# Mutating a nanobody against a molybdopterin synthase sulfur carrier subunit

The surface covered by this nanobody centred on a short helix, where small and hydrophobic residues lay beside a glutamate and two glutamines, with polar loops nearby. It belonged to the molybdopterin synthase sulfur carrier subunit of an unclassified Chloroflexota bacterium.

Target sequence: MSSKVTVKLFASFREIIGNGNLEFPLPENGSLTAGELLAQLVQKYTALGGPARTCRIMINRQYASSNSPLSPGDEVAFIPPVGGGSD

Starting nanobody: QVQLVESGGGLVQAGGSLRLSCAVSGRTDSIYYMGWFRQAPGKEREFVATILVLIGDTLYADSVKGRFTISRDTAKNMVFLQMNSLKIEDTALYYCAVKTNLKYPPKTSPEGYSYWGQGTQVTVSS

In silico complex, binder last:
């Protein structure tokens, strides 16, 4: 049985992937960082390349970096910037 | 299959600079990390720097932080190592390598990398 995280997807991420949520498995015998998870999404959905370079990362509703390690049960959000500011 | 060709090595005085290049060809769509490793005579191959190519995140060995910069050109499938403030102890054969998975062994271990170049020699003199 593999451990997993919940990925919350917003704006262009949600549109490109076609879902606002997904479960992402963690490796059996190692760690995975938020940036490495993001890289795997970009590899599958190449249109994410641009948004991925500038997105904000949150883990369990706290700001995180792409180097932040992921733990089983974490909630990870990738939040691309809104165009020049919010309404 | 992935092929790697390093260039840019040479002889340089301590305090000087060199820029290494690595051209990557073949099936590049599964590459997660491109890294630089080095091996001095009588020593084990050691980690220098690596970059998560799709995102741009970098990681450096403590011995080179602040002096070396890894960068990439995604369009040309190239990775570079800018080496400044070179020291005699930087003398080594420098290898470019690619990691095609995110499994153990980790990105700082030579055993985690699947494809390697033949290396380029860097010699730092006093």
């Amino acid at each position: 049985m593999s451990s997993k995280v919940t990925v919350k997807l917003f704006a262009s991420f949600r549109e490109i992937i076609g879902n606002g949520n997904l479960e992402f498995p963690l490796p059996e015998n190692g760690s995975l960082t938020a940036g490495e998870l993001l890289a795997q999404l970009v590899q599958k959905y190449t249109a994410l390349g641009g948004p991925a370079r500038t997105c904000r990362i949150m883990i369990n509703r706290q700001y995180a970096s792409s180097n932040s390690p992921l733990s089983p049960g974490d909630e990870v959000a990738f939040i691309p910037p809104v165009g020049g500011g919010s309404d | 299959q992935v092929q790697l060709v390093e260039s840019g090595g040479g002889l340089v005085q301590a305090g000087g600079s060199l820029r290494l290049s690595c051209a990557v060809s073949g099936r590049t769509d599964s590459i997660y990390y491109m890294g630089w490793f080095r091996q001095a005579p009588g020593k084990e191959r050691e980690f220098v720097a690596t970059i998560l190519v799709l995102i741009g995140d970098t990681l450096y060995a403590d011995s080179v932080k602040g002096r070396f910069t890894i960068s990439r050109d995604t369009a040309k499938n190239m990775v570079f190592l800018q080496m400044n403030s070179l020291k005699i102890e930087d003398t080594a054969l420098y290898y470019c390598a690619v990691k095609t998975n995110l499994k153990y062994p980790p990105k700082t271990s030579p055993e985690g990398y699947s494809y390697w170049g033949q290396g380029t020699q860097v010699t730092v003199s006093s």

All structures and binding effects described here were computed by a predictive model, and none was measured experimentally. Numbering runs sequentially along each chain and follows no antibody scheme.

At the start, the binder's Tyr32 in CDR1 and Leu52, Leu54 and Ile55 in CDR2 lay against the helix, as did Leu102 in CDR3. Target Glu36 formed a hydrogen bond with binder Tyr33 and a salt bridge with binder Lys107. Each step was compared with the baseline, the best design up to that point.

## Step 1: Asp29Ser/Pro106Arg/Ser109Lys

Asp29Ser/Pro106Arg/Ser109Lys gave a poorer predicted binder and was dropped. Binder position 29 kept its backbone hydrogen bond to target Gln43, Arg106 gained a hydrogen bond to target Ser31, and Lys109 found no lasting partner. Elsewhere, binder Leu52 lost contact with target Glu36. An added hydrogen bond thus did not guarantee improvement.

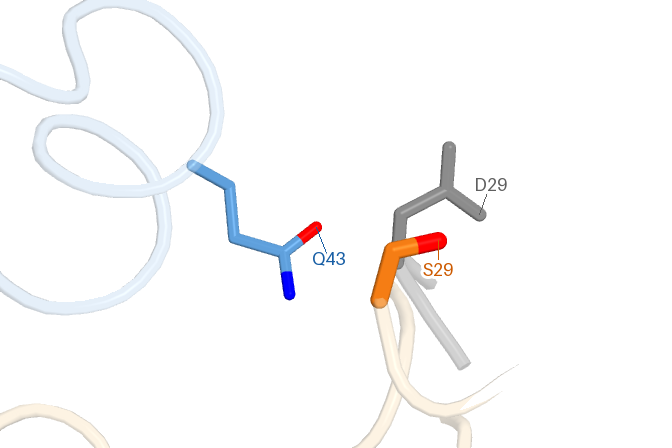
Asp29Ser beside target Gln43, with the old side chain in gray, the new in orange and the target in blue. Each close-up shows one of several predicted models, with close polar atoms joined by dashes; the description keeps to bonds found in a majority of the models.

## Step 2: Lys99Ile/Tyr104Phe

Lys99Ile/Tyr104Phe was predicted to destabilize the complex, so the starting design stayed. Binder Tyr104 had grazed target Asn29, while neither new side chain engaged the target steadily. CDR2 gained some contacts, but its Leu52 and Ile55 both left target Ala39, suggesting an indirect cost.

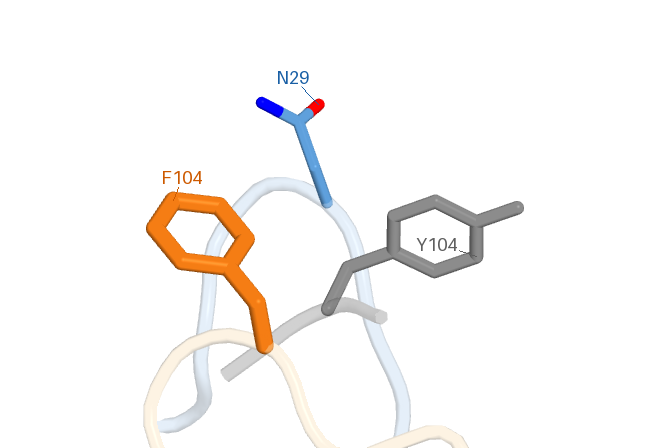
Tyr104Phe near target Asn29.

## Step 3: Tyr32Leu/Pro106Arg

Tyr32Leu/Pro106Arg made a better predicted binder and became the baseline. The binder's new Leu32 rested on target Ala39, Gln40 and Gln43, as tyrosine had, while Arg106 made no steady contact. The backbone hydrogen bond to target Gln43 passed from binder Asp29 to Ser30, and CDR2 contacts rearranged. The smaller leucine may have let CDR1 settle more comfortably on the helix, although neither mutation was tested alone.

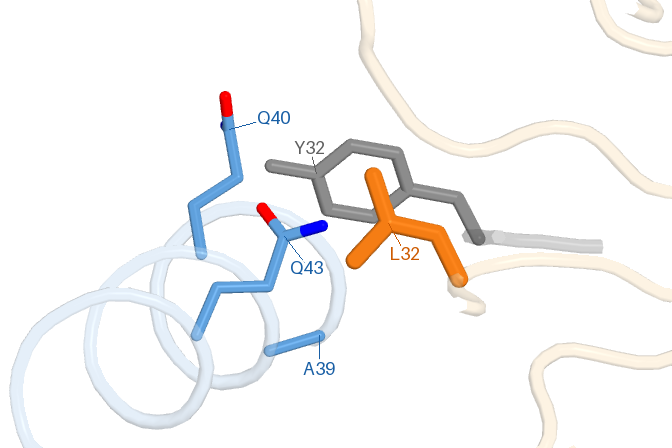
Tyr32Leu against target Ala39, Gln40 and Gln43.

## Step 4: Leu52Phe/Leu54Lys/Leu102Phe

Leu52Phe/Leu54Lys/Leu102Phe was predicted to destabilize the complex severely and was discarded. Binder Leu52 had covered target Gly35 and Glu36, Leu54 had met a patch including target Leu38, Ala39 and Val42, and Leu102 had lain along target Glu36 and Gln40. The variant could not be placed reliably. Bulky rings may have crowded the helix, or lysine may have brought charge into a hydrophobic patch.

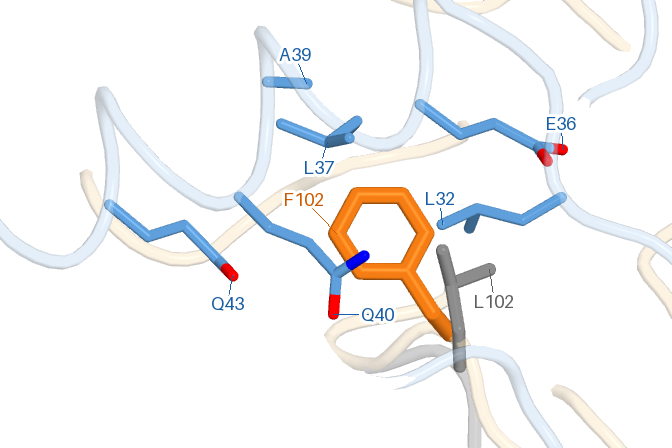
Leu102Phe laid onto the earlier design's pose, near target Glu36, Leu37 and Gln40.

## Step 5: Leu102Ile/Pro105Gly

A poorer predicted binder came from Leu102Ile/Pro105Gly, and the baseline held. Binder Ile102 kept the contacts with target Glu36 and Gln40, reached target Pro27 and Leu32, and formed a backbone hydrogen bond to target Asn29. However, binder Pro105 had rested on target Pro27 and Asn29, whereas glycine only brushed the latter. Exchanging rigid proline for flexible glycine may have loosened CDR3 enough to outweigh the new contacts.

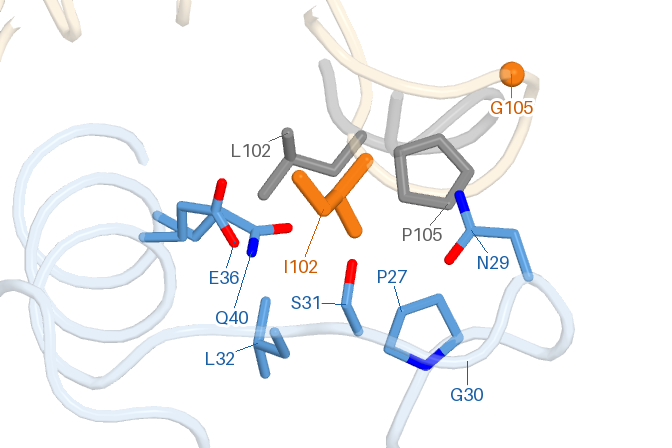
Leu102Ile/Pro105Gly with target Pro27, Asn29, Leu32, Glu36 and Gln40.

## Step 6: Ser30Arg/Leu32Thr

With Ser30Arg/Leu32Thr, the design became a far poorer predicted binder and was set aside. Binder Ser30 had made the backbone hydrogen bond to target Gln43, and binder Leu32 had covered the adjoining helix surface. No dependable arrangement emerged for the variant. Threonine is shorter and more polar than leucine and perhaps covered that surface badly, though the large arginine could also have interfered.

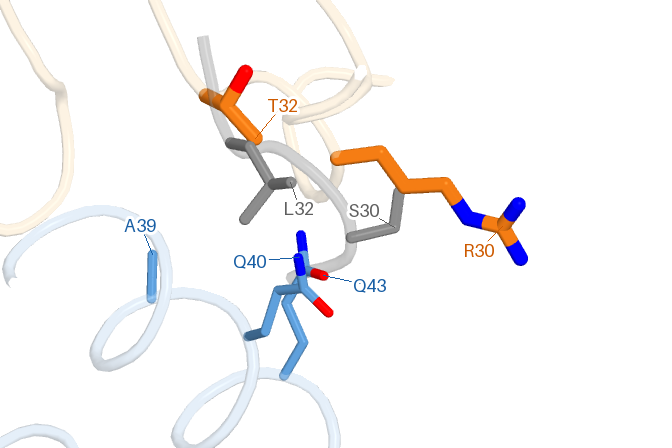
Ser30Arg/Leu32Thr beside target Ala39, Gln40 and Gln43.

## Step 7: Tyr33Arg/Leu102Arg

Tyr33Arg/Leu102Arg was predicted to destabilize the complex greatly and was not kept. Binder Arg33 replaced tyrosine's hydrogen bond to target Glu36 with a salt bridge and added hydrogen bonds to target Thr33 and Asn67. Yet Arg102 lost the leucine's hold on the helix, the nanobody shifted, and binder Ser30 and Leu32 let go of target Gln43. Pairing charges with the glutamate apparently could not make up for the disturbed fit.

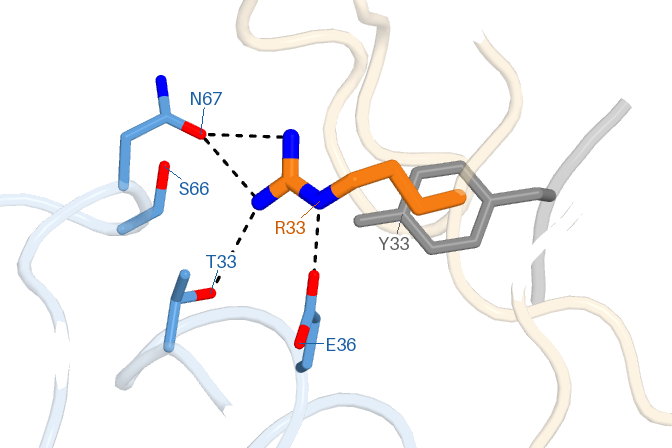
Tyr33Arg among target Thr33, Glu36, Ser66 and Asn67.

## Step 8: Tyr33Asp/Leu52Phe/Thr100Glu

Tyr33Asp/Leu52Phe/Thr100Glu yielded a much poorer predicted binder, leaving the baseline unchanged. Binder Tyr33 and Leu52 had both contacted target Glu36, and Thr100 had made a backbone hydrogen bond to target Gln43. The variant's position on the target was uncertain. Aspartate beside that glutamate would plausibly be repelled, but Leu52Phe, shared with step 4, was also a suspect.

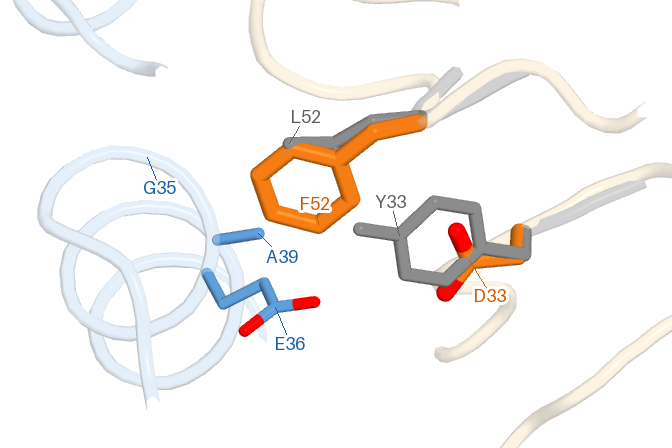
Tyr33Asp/Leu52Phe laid onto the earlier design's pose, with target Gly35, Glu36 and Ala39.

## Step 9: Leu32Ala/Asp57Ser

Leu32Ala/Asp57Ser was predicted to destabilize the complex and was rejected. Binder Ser57 preserved the hydrogen bond to target Ser66, but Ala32 lost the contacts with target Ala39, Gln40 and Gln43. The nanobody moved, and its Ser30 lost the backbone bond to target Gln43. A methyl group was probably too short to support CDR1 against the helix.

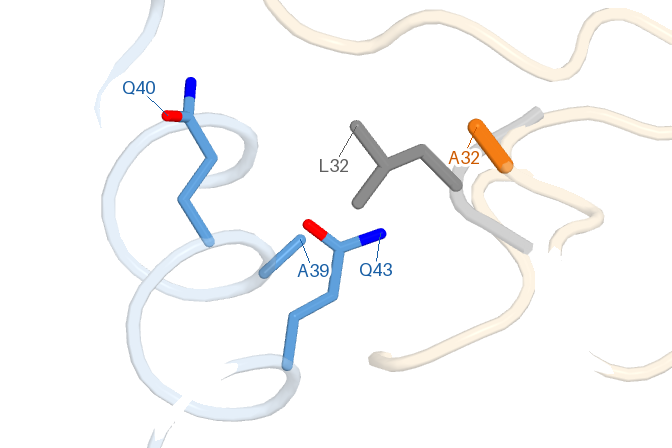
Leu32Ala facing target Ala39, Gln40 and Gln43.

## Step 10: Asp57Thr/Leu102Arg

The pair Asp57Thr/Leu102Arg produced a far poorer predicted binder and went no further. Binder Asp57 had bonded to target Ser66, and Leu102 had leaned on target Glu36 and Gln40, but the variant had no trustworthy placement. Together with step 7, this suggested that position 102 needed nonpolar contact with the carbon stems of those side chains more than a complementary charge.

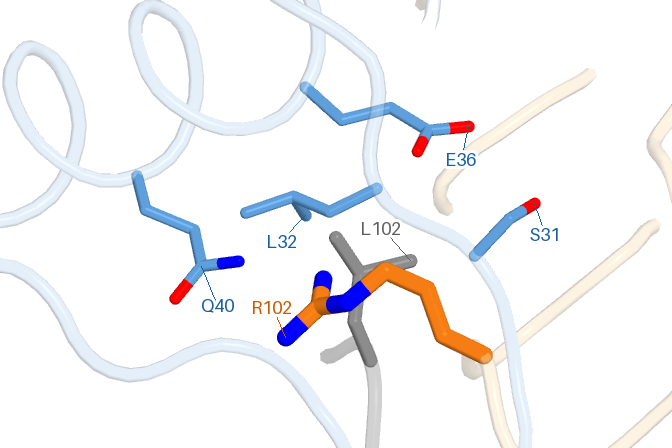
Leu102Arg near target Ser31, Leu32, Glu36 and Gln40.

## Step 11: Asp29Ser/Ser30Ile/Ile55Phe

Asp29Ser/Ser30Ile/Ile55Phe was predicted to stabilize the complex, and all three mutations entered the baseline. Binder Phe55 kept isoleucine's contacts with target Gly35 and Ser66 and extended to target Leu38 and Ile57. Nearby, binder Leu54 traded target Val42 for Ala52. In CDR1, Ile30 retained the backbone hydrogen bond to target Gln43, and Ser29 stayed peripheral. A ring filling hydrophobic space between helix and strand was the likeliest explanation, although it was not tested separately.

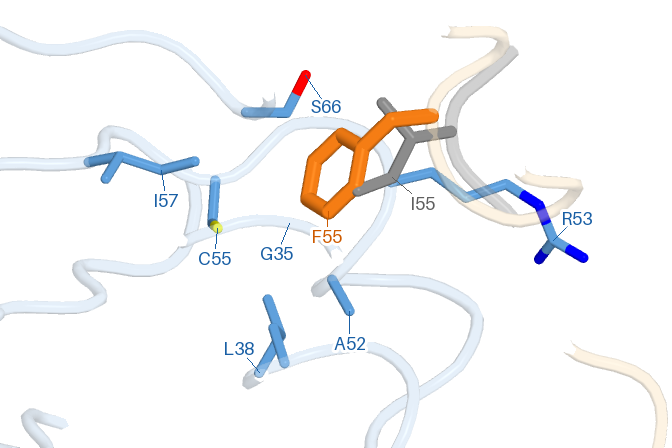
Ile55Phe amid target residues including Gly35, Leu38, Ile57 and Ser66.

## Step 12: Tyr104Phe/Thr108Val/Ser114Ala

Tyr104Phe/Thr108Val/Ser114Ala left predicted binding about the same and was not adopted. Each mutation removed a hydroxyl group from CDR3, at a position with no lasting target contact before or after. Those groups seemed to matter little to the interface.

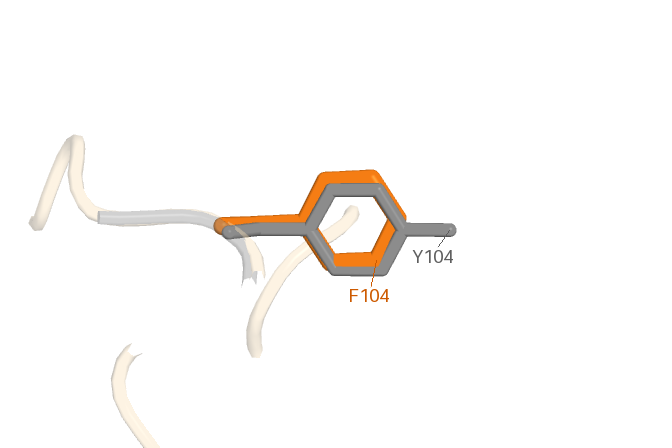
Tyr104Phe, with no target residue near enough to draw.

## Step 13: Ile31Glu/Phe55Tyr/Asp57Phe

Ile31Glu/Phe55Tyr/Asp57Phe was predicted to destabilize the complex sharply, so the baseline stood. Binder Ile31 had only skimmed target Gln43, whereas Phe55 had sat against target Leu38 and Ile57, and Asp57 had engaged target Ser66 and Asn67. The variant could not be positioned with confidence. Tyrosine may have pushed a hydroxyl into nonpolar surroundings, and a phenylalanine side chain could not reproduce aspartate's hydrogen bond, but the separate costs remained unknown.

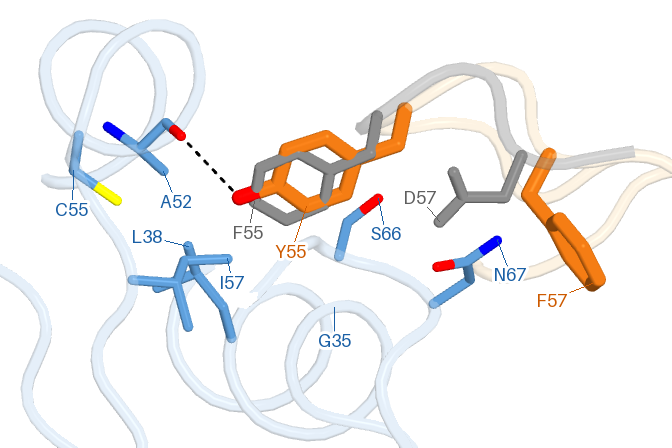
Phe55Tyr/Asp57Phe with target Leu38, Ile57, Ser66 and Asn67.

## Step 14: Leu54Ser/Phe55Ser/Pro105Leu

A much poorer predicted binder resulted from Leu54Ser/Phe55Ser/Pro105Leu, which was dropped. Binder Leu54 and Phe55 had together covered target Gly35, Leu38, Ala39, Ala52 and Ile57, while Pro105 had lightly touched target Asn29. No reliable binding geometry remained. Small polar serines presumably left the hydrophobic patch uncovered.

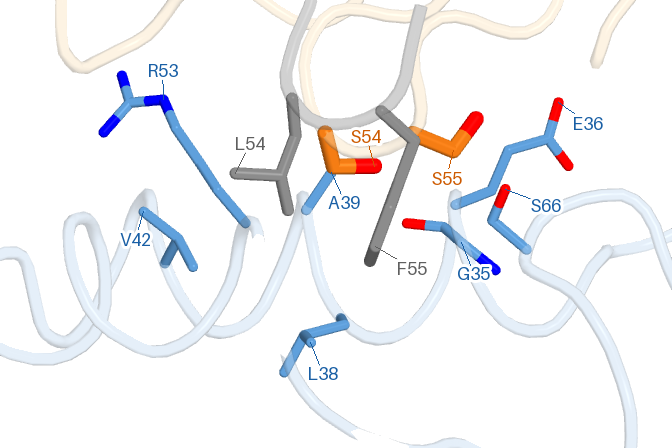
Leu54Ser/Phe55Ser laid onto the earlier design's pose, near target Gly35, Leu38, Ala39 and Val42.

## Step 15: Tyr104Phe/Ser109Lys

Tyr104Phe/Ser109Lys was predicted neither to stabilize nor to destabilize the complex appreciably, and the baseline was retained. Neither binder position engaged the target steadily in either form. As in step 12, changes outside the contact surface appeared to be tolerated, here even with an added charge.

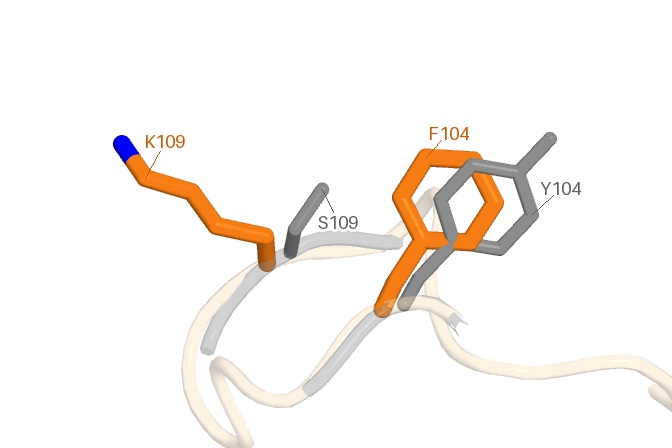
Tyr104Phe/Ser109Lys, with no target residue within drawing distance.

## Step 16: Ile31Asn/Leu102Asn

Ile31Asn/Leu102Asn made a poorer predicted binder and was not carried forward. Binder position 31 stayed in marginal contact with target Gln43. Asn102 merely grazed target Glu36 and Gln40, where leucine had sat firmly, and binder Leu32 lost its contacts with the helix. Asparagine is close to leucine in size but polar, so the result again pointed to a need for nonpolar contact at position 102.

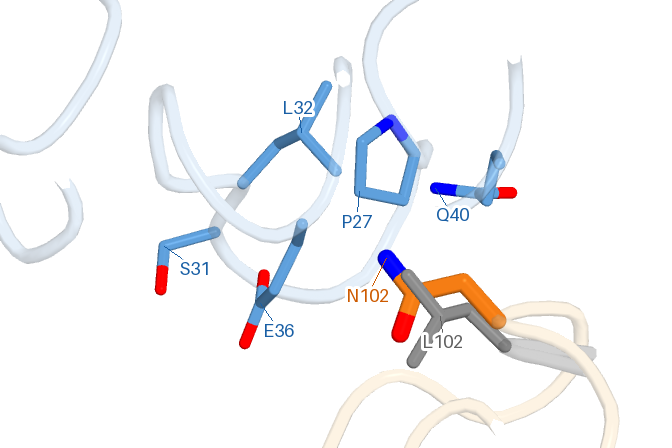
Leu102Asn beside target Pro27, Ser31, Leu32, Glu36 and Gln40.

## The final design

The best design came from step 11 and carried Asp29Ser/Ser30Ile/Tyr32Leu/Ile55Phe/Pro106Arg. It was a far better predicted binder than the starting nanobody, although confidence in its modelled interface was only moderate.

Final sequence: QVQLVESGGGLVQAGGSLRLSCAVSGRTSIILYMGWFRQAPGKEREFVATILVLFGDTLYADSVKGRFTISRDTAKNMVFLQMNSLKIEDTALYYCAVKTNLKYPRKTSPEGYSYWGQGTQVTVSS

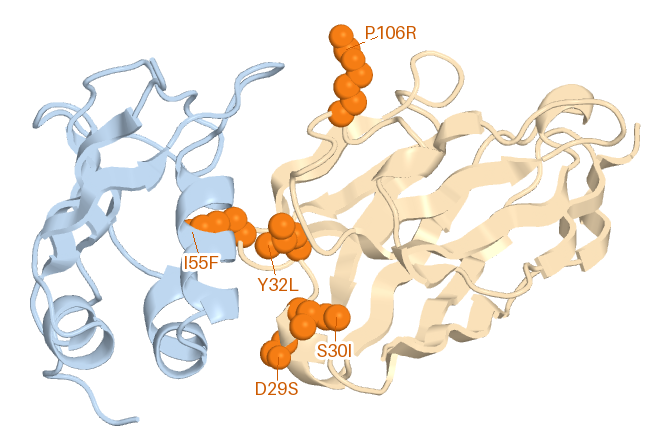
The final complex, with the target in pale blue, the binder in pale orange and side chains that differ from the start as orange spheres.

## What this target wanted from a binder

The predictions favored well-fitted hydrophobic side chains around the target helix. These were leucine at binder position 32 over target Ala39, Gln40 and Gln43, leucines at binder positions 52 and 102 flanking target Glu36, and binder Leu54 and Phe55 on the patch around target Leu38.

Polar contacts completed the favored interface. Binder Tyr33 and Lys107 paired with target Glu36, binder Asp57 bonded to target Ser66, and binder positions 30 and 100 made backbone hydrogen bonds to target Gln43. The changes tried at binder positions 104, 108, 109 and 114 offered no gain.

Because mutations came in groups, the warnings about single positions were inferences. In the binder, the predictions disfavored small or polar replacements at 32, 54 and 55, either charge at 33, and aromatic bulk at 52 or 57. Every variant that replaced Leu102 fared worse. Above all, the predictions favored keeping the helix snugly covered over adding hydrogen bonds or salt bridges at the expense of that fit.